Substitutions in an antibody Fv against cytochrome c6

The surface covered by this antibody Fv on cytochrome c6, a small electron carrier, combined a helical stretch with neighbouring loops that presented hydrophobic, polar and charged residues. All structures and effects described here were predicted by a model, and none was tested experimentally.

Target sequence: ADIENGERIFTANCAACHAGGNNVIMPEKTLKKDALEANGMNAVSAITYQVTNGKNAMPAFGGRLSDSDIEDVANYVLSQSEQGWD

Starting Fv: VH: EVQLVQSGAEVKKPGESLKISCKGSGYTFTDFSIGWVRQMPGKGLEWMGIIYPEESSTRYSPSFQGQVTISADKSITTAYLQWSSLKASDTAMYYCARFDGKTGYGYWGQGTLVTVSS VL: DIVMTQTPLSSPVTLGQPASISCRSSQSLEESGVFFFLSWLQQRPGQPPRLLIYDTSKRASGVPDRFSGSGAGTDFTLKISRVEAEDVGVYYCMQETPLSATFGGGTKVEIK

H: and L: mark the binder's heavy and light chains, and unprefixed residues belong to the target. Numbering is sequential along each chain and follows no antibody scheme. Each design was built on and compared with the best one so far, called the reference.

The predicted binding verdict on H:Pro53Leu was an improvement. Neither residue at this CDR-H2 position kept steady contact with the target. However, neighbouring H:Glu54 gained a salt bridge with Lys29 and a hydrogen bond to Asn56, while H:Lys102 settled against Ala60. Removing the rigid proline may have let the loop place its glutamate better. This became the reference.

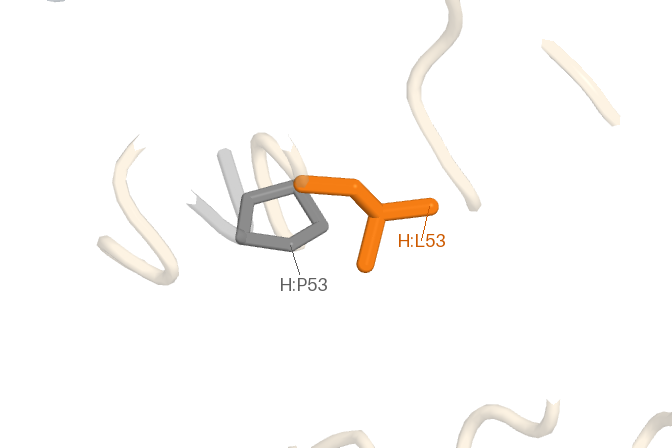
H:Pro53Leu, with the old side chain gray and the new one orange; target residues, blue in close-ups, are too distant to appear here. These views use one predicted model apiece and draw its polar contacts as dashes; the text counts only contacts that most of the models share.

H:Thr30Ile/H:Tyr52Phe was expected to weaken binding and was dropped. In CDR-H1, isoleucine lost the threonine's faint contact with Asn56. In CDR-H2, phenylalanine lay against Ile25 and Ala57 just as tyrosine had. Both substitutions removed a hydroxyl, but the cost could not be assigned to either alone.

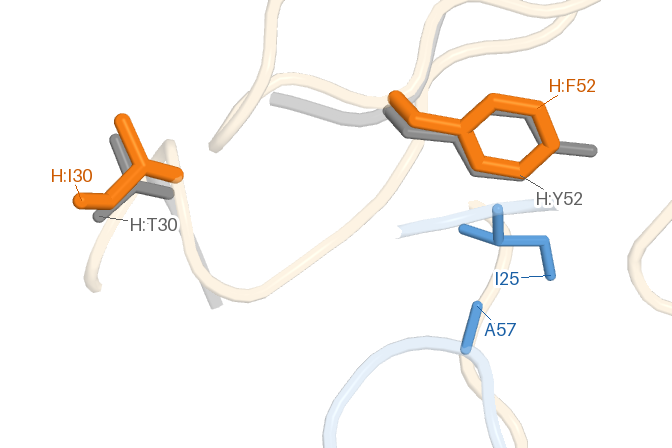
H:Thr30Ile/H:Tyr52Phe with target residues Ile25 and Ala57.

Had the binder taken on H:Tyr52Arg/H:Phe99Tyr, the predicted result would have been a large loss of binding. H:Tyr52 had covered Ile25 and Ala57, and H:Phe99 in CDR-H3 had also met Ala57. The variant could not be placed reliably on the target, leaving no new contacts to interpret. A charged arginine plausibly suited that nonpolar patch poorly, although this design did not isolate it.

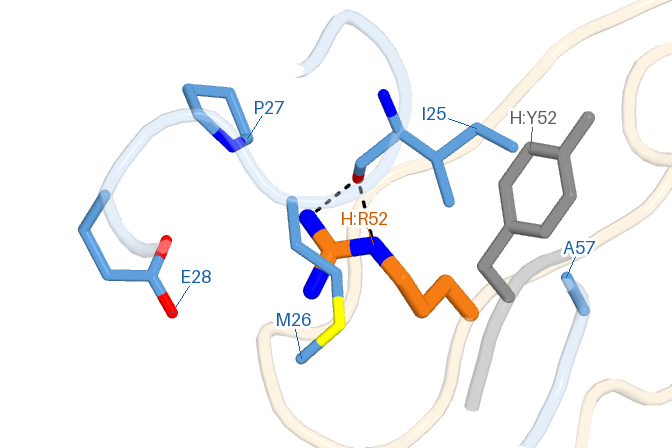
H:Tyr52Arg with target residues Ile25, Met26, Pro27, Glu28 and Ala57.

For H:Glu55Gly, the computed verdict was better binding. The CDR-H2 glutamate had rested on Met26, which glycine only grazed, and H:Phe32 gained a backbone hydrogen bond to Asn56. In the starting complex this glutamate had sat near Glu28, so relief of charge repulsion was one possible reason, and glycine's backbone freedom another. The substitution was carried forward.

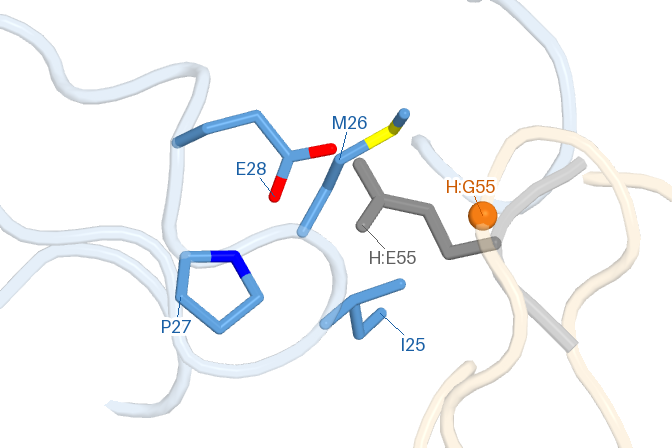
H:Glu55Gly with target residues Ile25, Met26, Pro27 and Glu28.

H:Tyr52Val was expected to weaken binding greatly. Valine still touched Ile25 but no longer reached Ala57, and the hydrogen bond from H:Phe32 to Asn56 disappeared. Hydrophobicity alone seemed insufficient here, probably because a short branched side chain could not span the patch as the ring had. The tyrosine stayed.

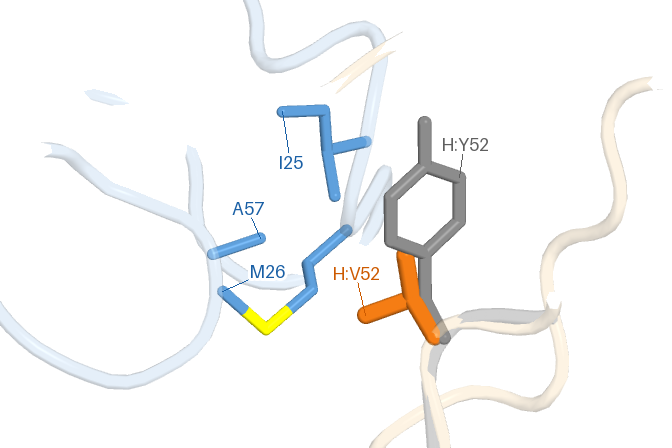
H:Tyr52Val with target residues Ile25, Met26 and Ala57.

Adopting L:Pro98Tyr would have brought a large loss of modelled binding. The CDR-L3 proline had nestled against Ala57 and Pro59, whereas tyrosine lay on Cys17 and Ile25. Meanwhile, L:Leu99 lost Cys17 and L:Val34 lost Ala16. The bulky ring apparently found room at its neighbours' expense, and the reference was unchanged.

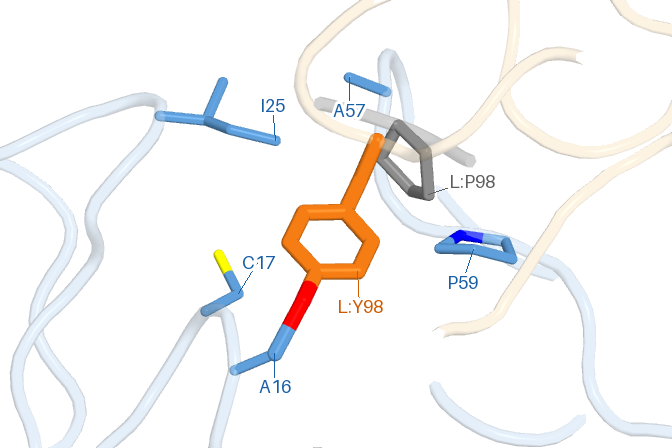
L:Pro98Tyr with target residues Ala16, Cys17, Ile25, Ala57 and Pro59.

The verdict on L:Phe35Val was roughly steady predicted binding. This CDR-L1 position kept Phe61 and Arg64 but traded Pro59 for Asn13. L:Phe37 came into contact with Pro59 and Arg64, while backbone hydrogen bonds from H:Gly101 to Ala60 and from L:Phe36 to Arg64 were lost. Gains and losses may have cancelled, and the valine was not kept.

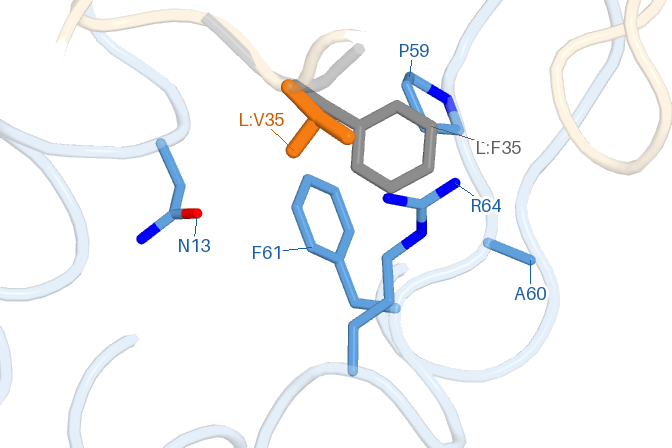
L:Phe35Val with target residues Asn13, Pro59, Ala60, Phe61 and Arg64.

L:Pro98Leu was expected to weaken binding severely and was discarded. Where proline had fitted against Ala57 and Pro59, leucine yielded no dependable model of the complex. Together with the tyrosine result, this suggested that the site depended on proline's compact shape, its restraint of the loop backbone, or both.

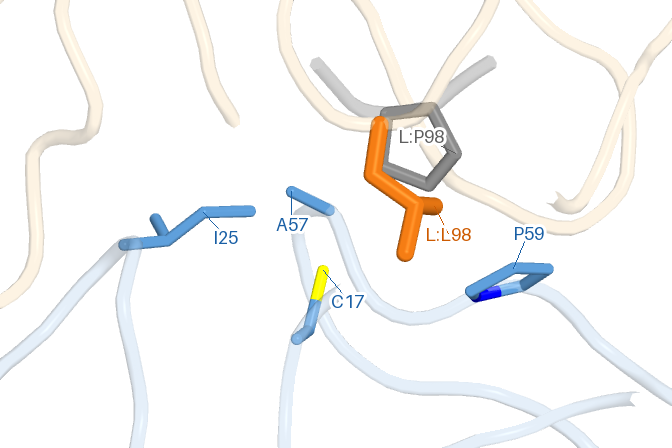
L:Pro98Leu with target residues Cys17, Ile25, Ala57 and Pro59.

Had the binder acquired H:Asp100Leu, predicted binding would have stayed about the same. Leucine in CDR-H3 made fuller contact with Asn56 than aspartate had, but backbone hydrogen bonds from H:Phe32 to Asn56 and from H:Gly101 to Ala60 vanished. The extra packing perhaps only offset those losses, and the aspartate remained.

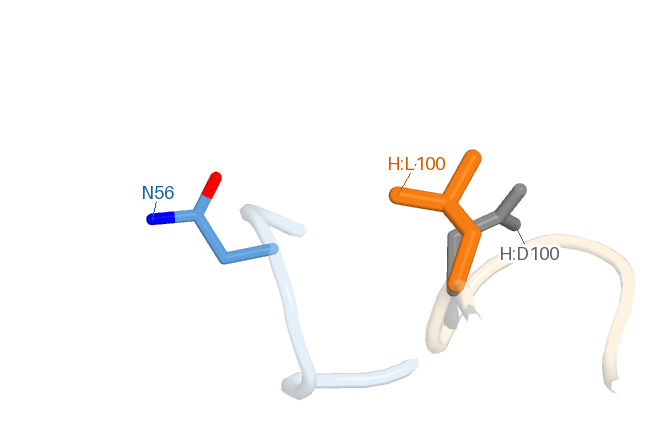
H:Asp100Leu with target residue Asn56.

For H:Phe99Tyr/L:Phe35Ala, the modelled verdict was improved binding. H:Tyr99 kept the contact with Ala57. L:Ala35 retained Phe61, gave up Pro59 and Arg64, and formed a backbone-to-backbone hydrogen bond with Asn13. L:Gly33 gained similar bonds with Ala15 and Ala16, and L:Phe37 picked up Pro59. A smaller side chain may have let CDR-L1 approach the helix, though neither substitution could be credited alone. Both entered the reference. Tyrosine's acceptability here also pointed to arginine as the likelier problem in the earlier H:Tyr52Arg/H:Phe99Tyr pair.

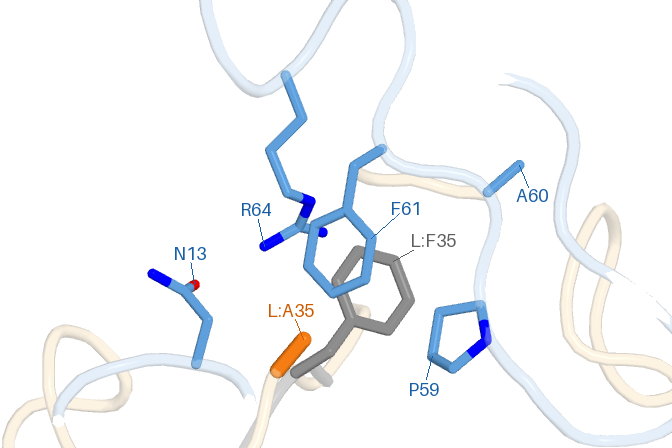
L:Phe35Ala with target residues Asn13, Pro59, Ala60, Phe61 and Arg64.

H:Phe32Thr/H:Glu54Trp was expected to weaken binding sharply and was set aside. Threonine lost the phenylalanine's slight contact with Asn56. Tryptophan spread over Ile25, Met26, Asn56 and Ala57, but gave up the glutamate's salt bridge with Lys29 and hydrogen bond to Asn56. H:Lys102 also left Ala60. Broader packing probably could not replace the polar interactions, although the threonine may have contributed.

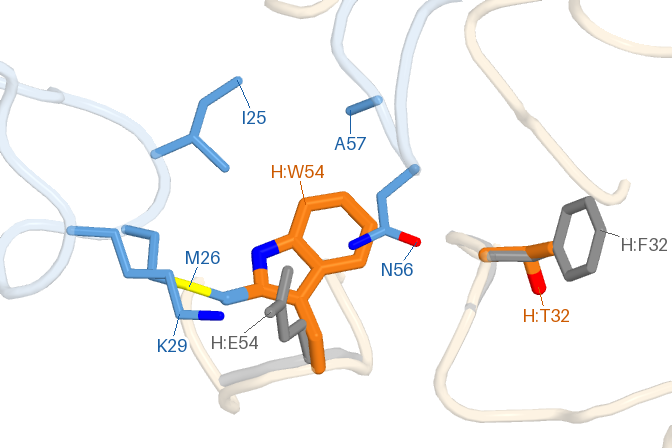
H:Phe32Thr/H:Glu54Trp with target residues Ile25, Met26, Lys29, Asn56 and Ala57.

Taking on H:Tyr99Leu would have meant a loss of predicted binding, so tyrosine was retained. Leucine had no lasting contact with Ala57 or any other target residue, and H:Gly101 lost its backbone hydrogen bond with Asn56. Since phenylalanine and tyrosine had both reached Ala57, an aromatic ring seemed to provide the necessary reach and perhaps supported the loop.

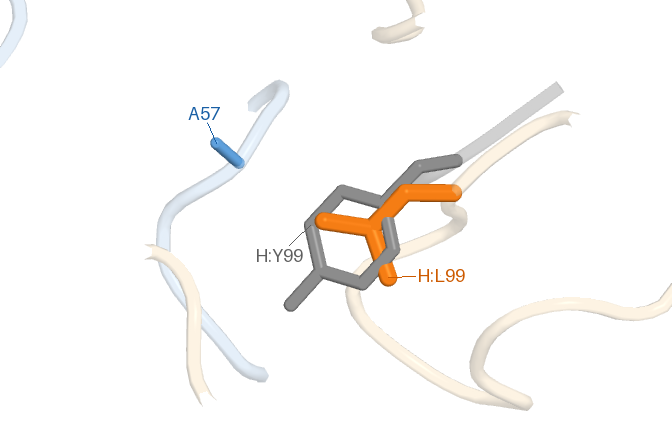
H:Tyr99Leu with target residue Ala57.

The computed verdict on H:Tyr52Phe/H:Gly101Pro was much weaker binding, and the reference stood. Phenylalanine again preserved the contacts with Ile25 and Ala57. Proline leaned on Asn56 but lost glycine's backbone hydrogen bonds with Asn56 and Ala60. H:Lys102 shifted from Ala60 to Asn53, and H:Glu54 added packing against Asn56. Proline lacks an amide hydrogen and restricts the backbone, making it a likely cause. Still, H:Tyr52Phe had also appeared in an earlier unfavorable pair and could not be cleared.

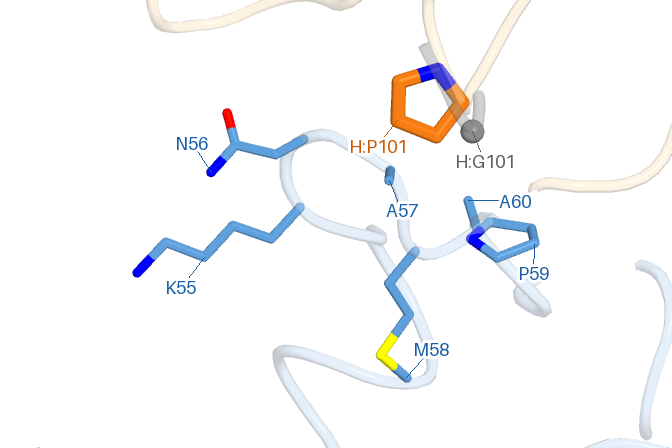
H:Gly101Pro with the target segment from Lys55 to Ala60.

H:Lys102Val was expected to leave binding essentially as it was. The CDR-H3 lysine had lain against Ala60, while valine only brushed Asn53 and Ala60. With no salt bridge to lose, this side chain apparently contributed little. The substitution was not carried forward.

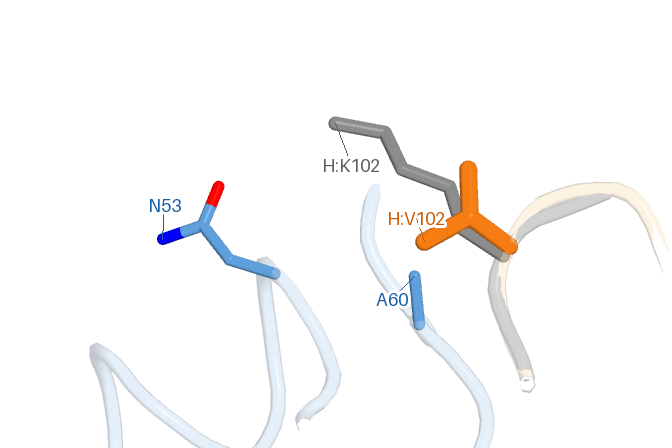
H:Lys102Val with target residues Asn53 and Ala60.

Had the binder adopted L:Val34Lys/L:Ala35Asn, modelled binding would have fallen. Lysine exchanged valine's packing against Ala16 for a glancing contact with Ala12. Asparagine hydrogen-bonded to the Asn13 backbone but lost Phe61. The backbone bonds from L:Gly33 to Ala15 and Ala16 disappeared, as did that from H:Gly101 to Ala60. The larger, more polar pair may have pushed CDR-L1 off the helix, and neither was kept.

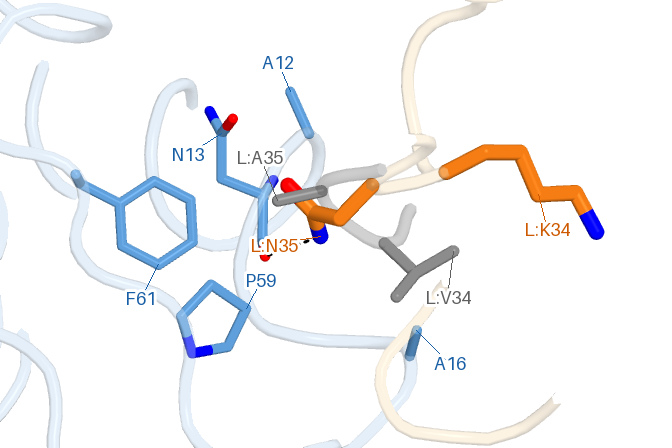
L:Val34Lys/L:Ala35Asn with target residues Ala12, Asn13, Ala16, Pro59 and Phe61.

The best design overall carried H:Pro53Leu/H:Glu55Gly/H:Phe99Tyr/L:Phe35Ala. It was predicted to bind far better than the starting Fv, with moderate confidence in the modelled interface.

Final Fv: VH: EVQLVQSGAEVKKPGESLKISCKGSGYTFTDFSIGWVRQMPGKGLEWMGIIYLEGSSTRYSPSFQGQVTISADKSITTAYLQWSSLKASDTAMYYCARYDGKTGYGYWGQGTLVTVSS VL: DIVMTQTPLSSPVTLGQPASISCRSSQSLEESGVAFFLSWLQQRPGQPPRLLIYDTSKRASGVPDRFSGSGAGTDFTLKISRVEAEDVGVYYCMQETPLSATFGGGTKVEIK

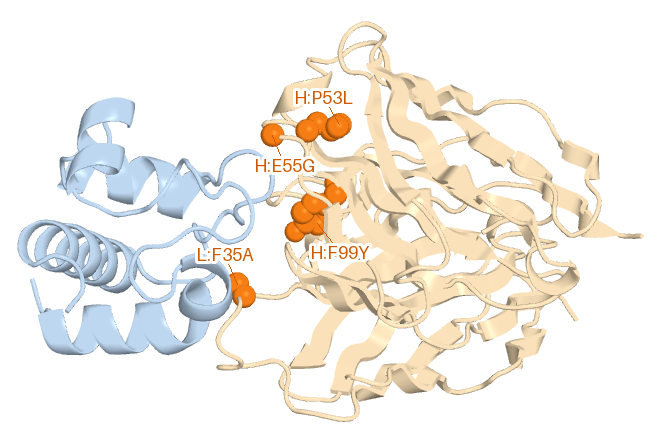
The whole final complex, with the target pale blue, the binder pale orange and the side chains that differ from the start as orange spheres.

On the heavy chain, the predictions favored aromatic rings over the target's nonpolar patch, with H:Tyr52 spanning Ile25 and Ala57 and H:Tyr99 meeting Ala57. They also favored acidic H:Glu54 facing Lys29 and Asn56, flanked by H:Leu53 and H:Gly55, and H:Gly101 pairing its backbone with Asn56 and Ala60. H:Asp100 and H:Lys102 each tolerated the hydrophobic replacement tried, without benefit.

On the light chain, they favored compact L:Pro98 against Ala57 and Pro59, and the small residues L:Gly33, L:Val34 and L:Ala35 along the helix. L:Asp55 paired with Arg64, L:Phe37 covered Pro59 and Arg64, and L:Leu99 covered Cys17 and Ile25, though these were never varied. The predictions argued against aliphatic replacements for H:Tyr52 or H:Tyr99 and against bulkier residues in place of L:Pro98. Less certainly, because the evidence came from paired substitutions, they disfavored arginine in place of H:Tyr52, proline in place of H:Gly101, trading the Lys29 salt bridge for hydrophobic bulk, and larger polar side chains where CDR-L1 met the helix.